User: The target is a thioredoxin-like fold domain-containing protein from the Terrabacteria group, possibly just one domain of it.

Target sequence: MSEIIILTQPSCPNCDKLKMFFKFGLKGKYNDIIKEVSKYENEDIFRELINNYEITSTPAIIINDQVLKDTQPSKVKEFIQMWENQ

Starting minibinder: NNEEEEREMIRIIEEVAEEVGLPEELARLLVDFFRYILRIVHDPRRALMQMVNYMREMFEDDEDLTDEEKRALREFRRRVRRLL

Co-folded model of the target and the binder:
């Protein structure tokens, strides 16, 4: 089963913005498959993912071993559409 | 107090949404969006301004909205900014 993994951390305006986009811009369409991995709440998993995918900042999105590091709304939509067309 | 200011900001959203012709469902979405931001920033006036600032990115390329709805959203943003 595919998941949309979002890497986040506290006190992160861009993380808040990304979550707002999923909730209000995409109207909750993907809520059932979003898995939030927070830097301090999910420390071991978070550390594993940033090392495996060479991620250096939050937020980031991971779907099926592909990573999106630029989480502007248009980029997020394009990334999700590419995944859905596979 | 914050509760009274929150009610005033919601009243502004609802009144401007009606003026510009937004569907009721979209107006409710904007009130929910405002409340979400309010839980983060804890200042009703600032939360409404931030909502207005984010709306462009949220809806500019939304394929589910008609051109009329996008135009109404742009007019909504303009009018709310003048009130704040």

What is the site like?

Reply: It is a mostly helical surface where the target's Met20, Phe21, Phe24, Gly25 and Pro73 form a nonpolar patch bordered by lysines. The binder's second helix lays Leu29, Phe33, Tyr36, Ile37 and Ile40 along the target from Phe24 to Asp16. Its third helix contributes Tyr54, Glu57 and Met58, and the following loop adds Asp61 and Asp62. All structures and outcomes here are computed, with no experimental check.

User: Each round alters the parent, meaning the best binder so far. Is Phe33Asp/Asp61His tolerated without loss of affinity?

Reply: No, predicted affinity falls sharply, and no reliable complex emerges. Phe33 covers the target's Met20 and Phe24, while Asp61 hydrogen-bonds to target Lys77 through a backbone contact. Burying a charge against nonpolar side chains is probably costly, though His61 may share the blame.

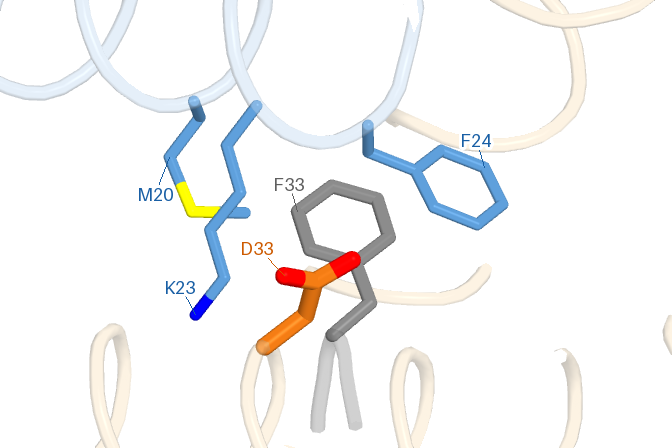
Phe33Asp beside Met20, Lys23 and Phe24, with the old side chain gray, the new one orange and target residues blue. In every panel, a dashed line is a polar contact in that particular model; the description keeps to bonds found in a majority of the models.

User: Classify Asp32Asn/Tyr54Leu as affinity-enhancing, affinity-reducing or neutral.

Reply: Affinity-enhancing in the prediction, so it becomes the parent. Position 32 only grazes the target's Phe24, before and after. Position 54 moves its contact from target Met20 to Lys17, whose hydrocarbon stem may suit leucine. Neither substitution is tested alone, so the credit is shared.

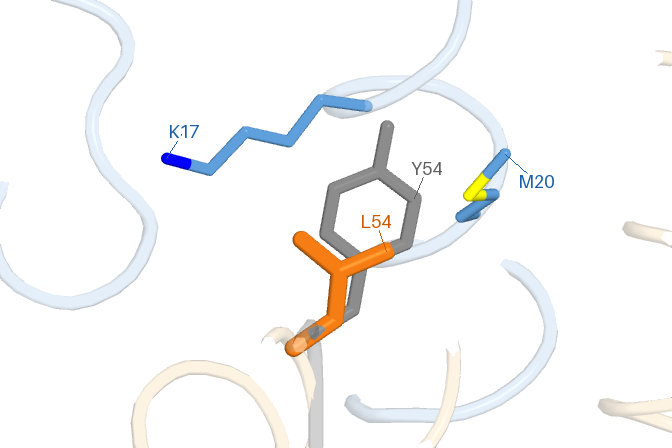
Tyr54Leu near the target's Lys17 and Met20.

User: Does Glu57Ile/Asp61Gly reduce binding?

Reply: Yes, modelled binding drops steeply. Ile57 keeps the contact with target Pro73 but cannot make glutamate's salt bridge to target Lys17, and the binder's Leu54 leaves that lysine too. Gly61 retains the backbone hydrogen bond, so the lost charge pair is the more visible suspect.

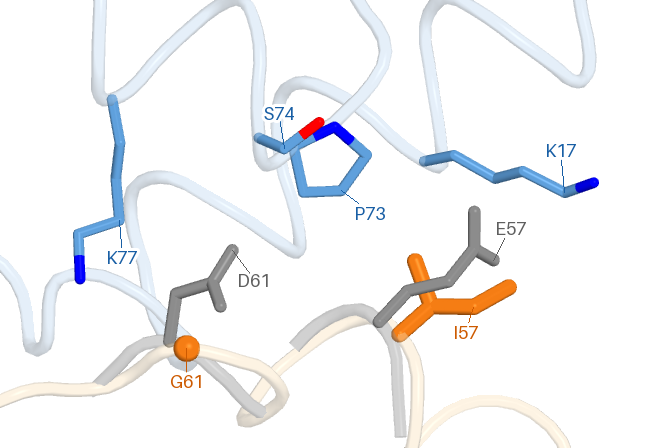
Glu57Ile/Asp61Gly with the target's Lys17, Pro73 and Lys77.

User: Does Ile37Val/Met58Leu make a better or a worse binder?

Reply: A much worse one, as predicted. Val37 still reaches the target's Met20, but Leu58 touches only target Phe21, whereas methionine spans both. Two shorter side chains may leave the patch underfilled.

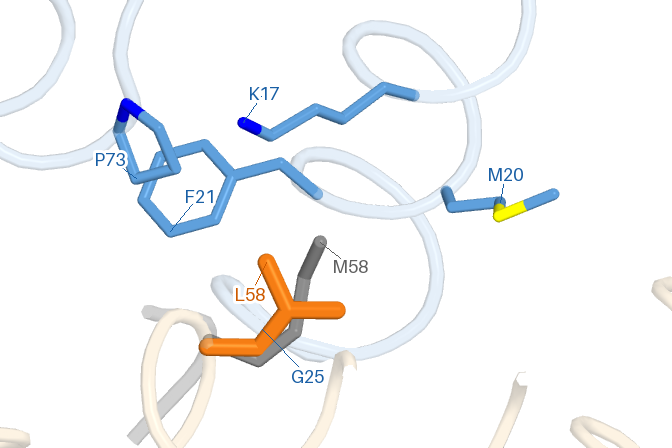
Met58Leu facing the target's Met20 and Phe21.

User: What is the verdict on Phe33Leu/Glu57Tyr?

Reply: Strongly unfavourable; computed binding goes down. Tyr57 rests against the target's Lys17 and Pro73 without a salt bridge. Leu33 keeps target Phe24 but loses Met20, which also slips from the binder's Ile37 while gaining Leu54. Nonpolar contact with Lys17 may be a poor replacement for charge pairing.

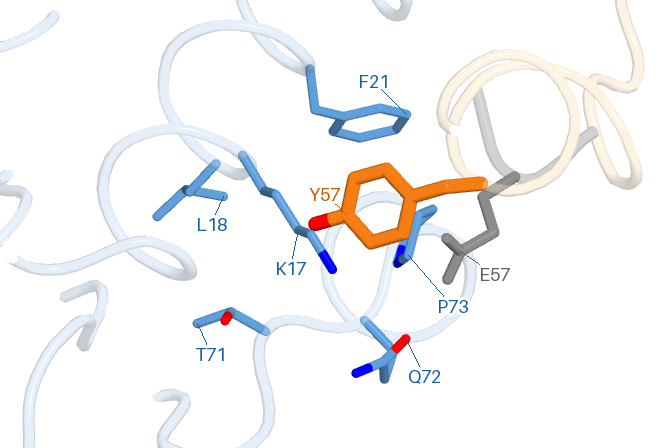
Glu57Tyr near the target's Lys17 and Pro73.

User: Is Asp61Ser/Asp62His tolerated?

Reply: No, a large loss of affinity is predicted. Ser61 preserves the backbone hydrogen bond with target Lys77. His62 exchanges a salt bridge to target Lys27 for simple contact with it and a hydrogen bond to the target's Gly25 backbone, while the binder's Leu54 loses Lys17. Removing two acids beside lysines plausibly weakens the attraction.

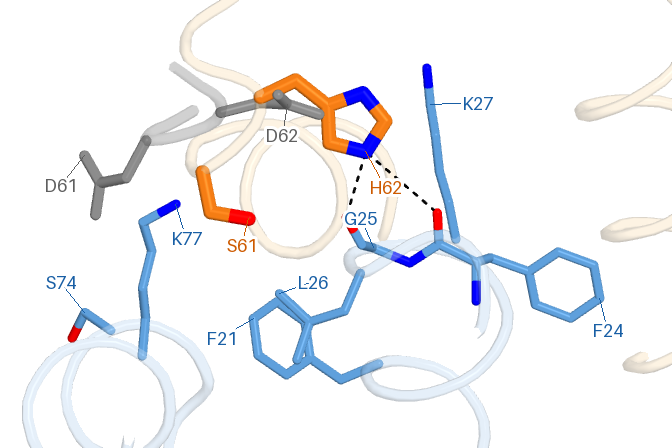
Asp61Ser/Asp62His with the target's Gly25, Lys27 and Lys77.

User: How would you classify Met58Phe/Asp64Glu?

Reply: Predicted to enhance affinity, and it is the new parent. Phe58 keeps the target's Met20 and Phe21 and extends to Gly25 and Pro73; a flat ring can lie close over glycine, which has no side chain. Glu64 forms a salt bridge with target Lys29, where the shorter aspartate had no lasting contact. The binder's Leu54 adds Met20 and its Phe59 adds Gly25, although Asp61 loses its hydrogen bond. Either substitution, or both, could drive the gain.

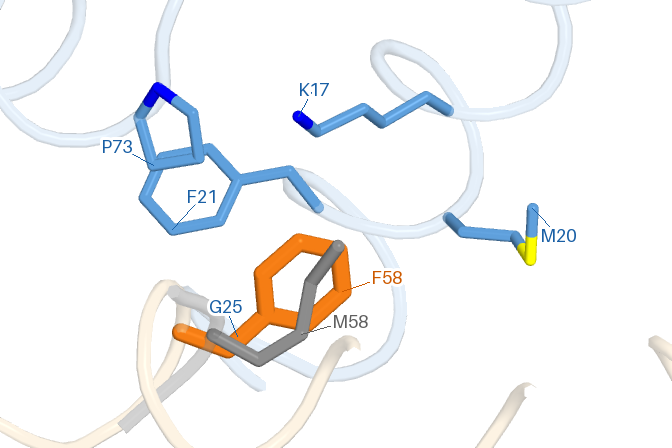
Met58Phe among the target's Met20, Phe21, Gly25 and Pro73.

User: Does Ile10Val/Glu63Asp reduce binding?

Reply: No, predicted binding holds about level, and the parent stays. Position 10, in the binder's first helix, makes no persistent target contact either way. Glu63 brushes target Gln81, and Asp63 brushes Lys77 as well. The binder's Asp61 regains its hydrogen bond with no evident benefit.

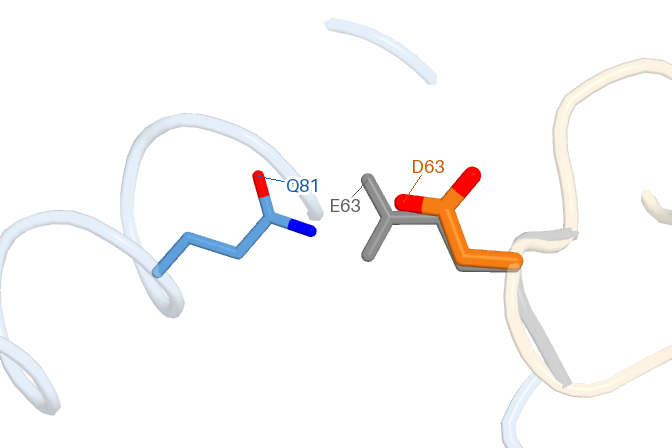
Glu63Asp near the target's Gln81.

User: Better or worse with Phe58Trp/Glu64Lys?

Reply: Far worse in the prediction, with no dependable docked arrangement. Tryptophan may be too bulky for the space Phe58 fills between the target's Met20 and Pro73, and Lys64 replaces the partner of target Lys29 with a like charge. Their effects cannot be separated.

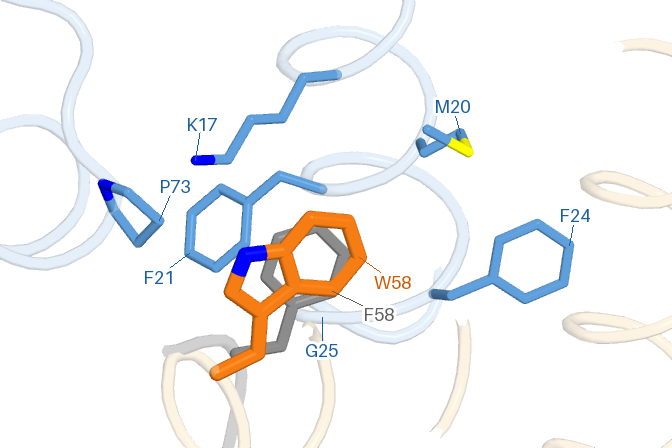
Phe58Trp with the target's Met20, Phe21, Gly25 and Pro73.

User: Your verdict on Asn32Leu/Glu57Met?

Reply: Unfavourable; modelled binding goes down. Leu32 skims the target's Phe24, just as asparagine does. Met57 gives up the salt bridge to target Lys17 and hardly reaches Pro73, which likely outweighs the returning Asp61 hydrogen bond.

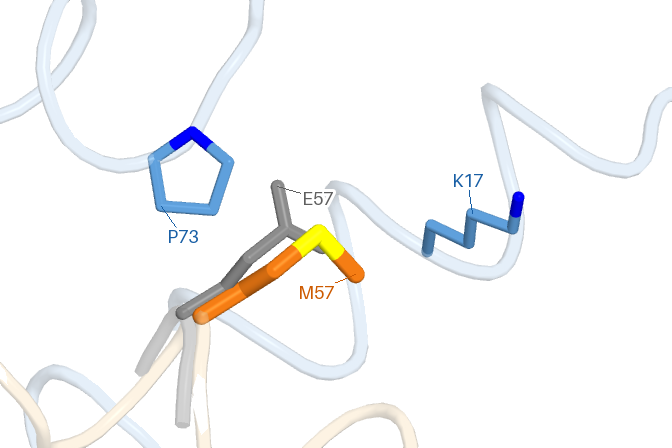
Glu57Met beside the target's Lys17 and Pro73.

User: Is Glu57Phe/Glu64Lys tolerated?

Reply: No, expected affinity drops heavily, and the binder cannot be placed with confidence. The parent's glutamates pair with the target's Lys17 and Lys29. Removing both and adding a positive charge probably suits this lysine-rich border badly.

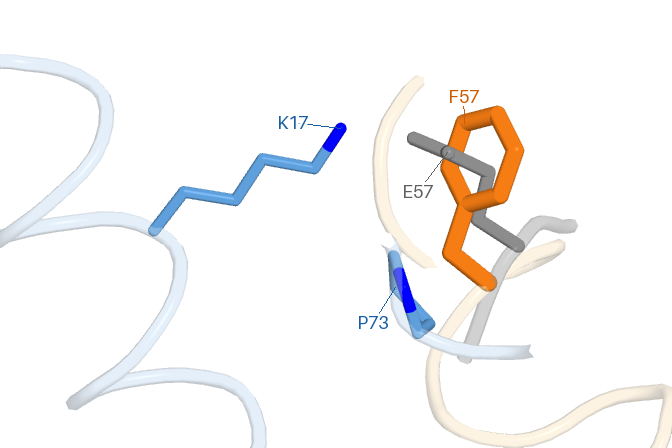
Glu57Phe laid onto the parent's pose, with the target's Lys17 and Pro73.

User: Which class does Tyr36Leu/Asp62Asn fall into?

Reply: Strongly affinity-reducing, by prediction. Leu36 retains the target's Met20 and Phe24 but misses Lys23, which tyrosine reaches. Asn62 trades the salt bridge with target Lys27 for a hydrogen bond to the Gly25 backbone, as histidine did. The binder's Leu54 also loses Met20, and new contacts from its Asn32 and Asp61 apparently do not compensate.

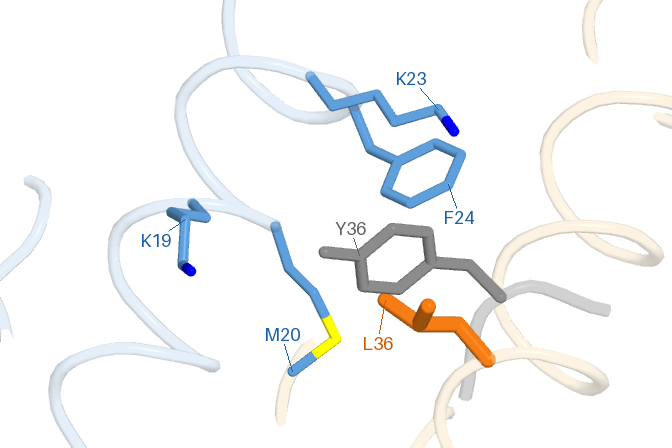
Tyr36Leu against the target's Met20, Lys23 and Phe24.

User: Does Phe33Ile/Tyr36Trp reduce binding?

Reply: Yes, computed binding is lower. Trp36 keeps tyrosine's partners and adds target Lys19, and the binder's Asn32 and Asp61 gain contacts. However, Ile33 holds only target Phe24, losing Met20, and the binder's Glu57 comes away from Pro73. A broader ring at 36 does not secure a gain in this pairing.

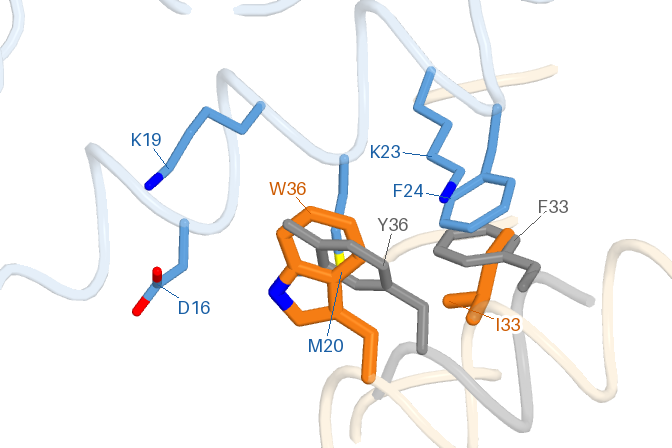
Phe33Ile/Tyr36Trp with the target's Lys19, Met20, Lys23 and Phe24.

User: Is the binder better or worse with Leu29Asn/Leu54Ala?

Reply: It is predicted to be much worse. Polar Asn29 scarcely meets the target's Phe24, which leucine covers, and the binder's Phe59 loses that ring too. Ala54 no longer reaches target Lys17 or Met20. Asp61 recovers its hydrogen bond, but thinner nonpolar cover in both places probably dominates.

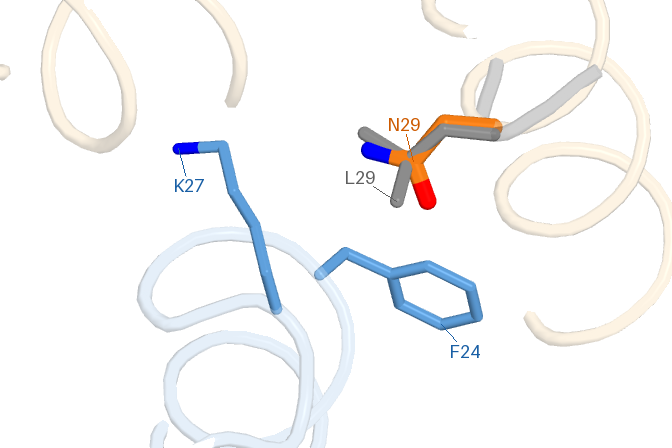
Leu29Asn near the target's Phe24 and Lys27.

User: What verdict does Phe33Ile/Phe59His get?

Reply: Very unfavourable for predicted binding, with no trustworthy complex. In the parent, both phenylalanines touch the target's Phe24, with Phe33 also on Met20 and Phe59 on Gly25. Ile33 fared less badly alongside Trp36, which suggests that the more polar His59 adds to the damage.

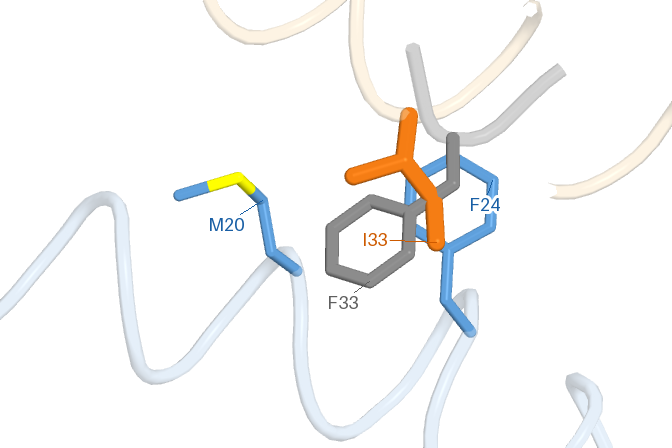
Phe33Ile facing the target's Met20 and Phe24.

User: Is Ile40Met/Leu54Ile tolerated?

Reply: No, predicted affinity is reduced. Met40 keeps the target's Asp16 and adds Met20, but Ile54 loses target Lys17 and only grazes Met20. Isoleucine branches closer to the backbone than leucine, so shape may matter here as well as hydrophobicity.

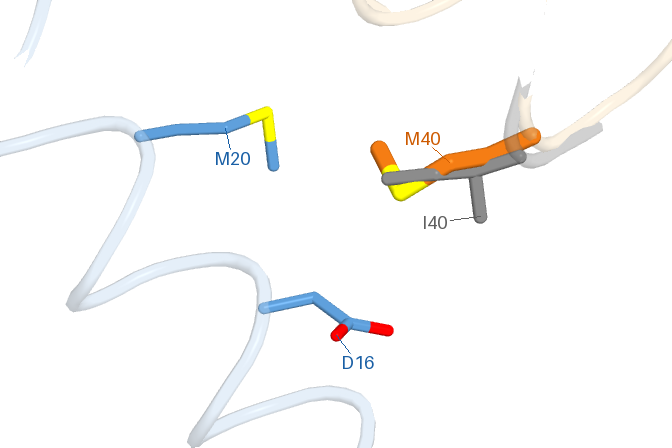
Ile40Met beside the target's Asp16 and Met20.

User: How does Phe33Met/Phe58Val classify?

Reply: Severely affinity-reducing in the prediction, and no convincing bound arrangement appears. Both rings that meet the target's Met20 are gone. Valine is probably too short to span target Phe21, Gly25 and Pro73, though this round alone cannot apportion the loss.

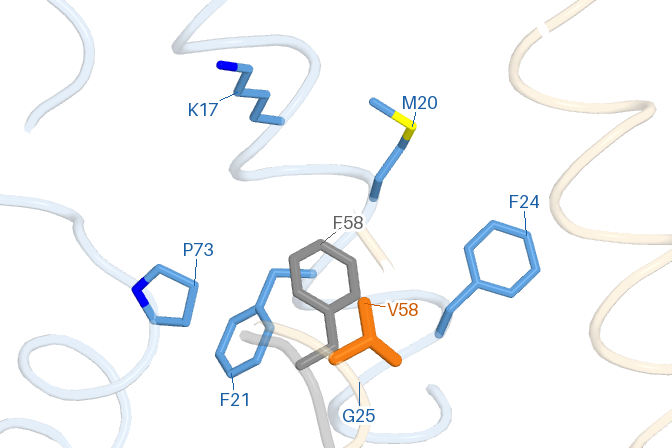
Phe58Val with the target's Met20, Phe21, Gly25 and Pro73.

User: Does Phe33Met/Glu63Lys reduce binding?

Reply: No, modelled binding stays about the same, and the parent is kept. Met33 holds the target's Phe24 but not Met20, Lys63 drops a faint contact with target Gln81, and the binder's Glu64 loses its salt bridge. The contacts do not explain why so little changes. Since Met33 is tolerated here, Val58 looks like the main problem in the previous round.

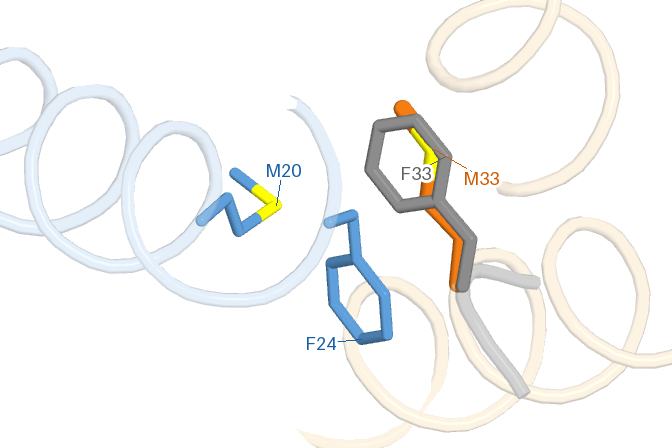
Phe33Met near the target's Met20 and Phe24.

User: Better or worse with Ile37Met/Phe58Leu?

Reply: Far worse, the prediction says. Met37 still contacts the target's Met20. Leu58 keeps target Met20 and Phe21 but relinquishes Gly25 and Pro73, and the binder's Phe59 also leaves Gly25, while Asp61 regains its bond. Lost coverage is the likely cause, although both Leu58 variants also alter position 37.

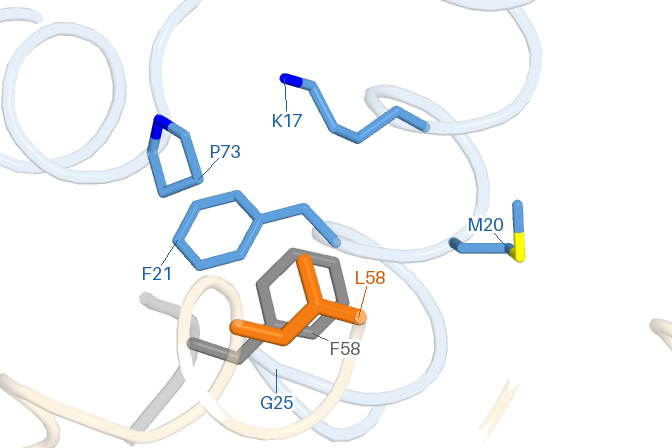
Phe58Leu among the target's Met20, Phe21, Gly25 and Pro73.

User: Which design is best overall?

Reply: The one carrying Asp32Asn/Tyr54Leu/Met58Phe/Asp64Glu. It is predicted to bind far better than the start, with a confidently modelled interface.

Final sequence: NNEEEEREMIRIIEEVAEEVGLPEELARLLVNFFRYILRIVHDPRRALMQMVNLMREFFEDDEELTDEEKRALREFRRRVRRLL

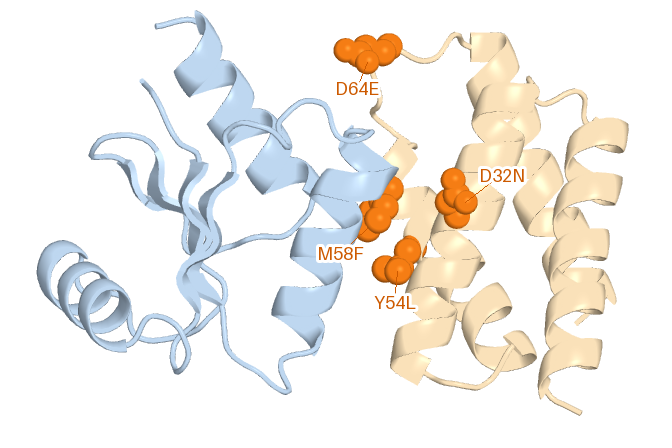
The final complex, with the target pale blue, the binder pale orange and side chains that differ from the start as orange spheres.

User: What does this target want from a binder?

Reply: The predictions favour nonpolar cover at the centre and acids around it, though paired substitutions make each position's role an inference. On the binder, they favour phenylalanine at 58 across the target's Met20, Phe21, Gly25 and Pro73, and leucine at 54 against Lys17 and Met20. The binder's Leu29, Phe33, Tyr36 and Phe59 surround target Phe24, while its Ile37 and Ile40 meet Met20 and Asp16. Methionine can serve at 33.

At the border, the predictions favour the binder's Glu57 paired with target Lys17, and Asp62 with Lys27. Glu64 pairs with target Lys29, but that bridge can lapse without clear cost. Binder positions 10 and 63 look permissive.

The changes to avoid are those seen in poorer predicted binders: replacing the acids at 57 or 62, lysine at 64, polar residues at 29, 33 or 59, alanine or isoleucine at 54, and leucine, valine or tryptophan at 58.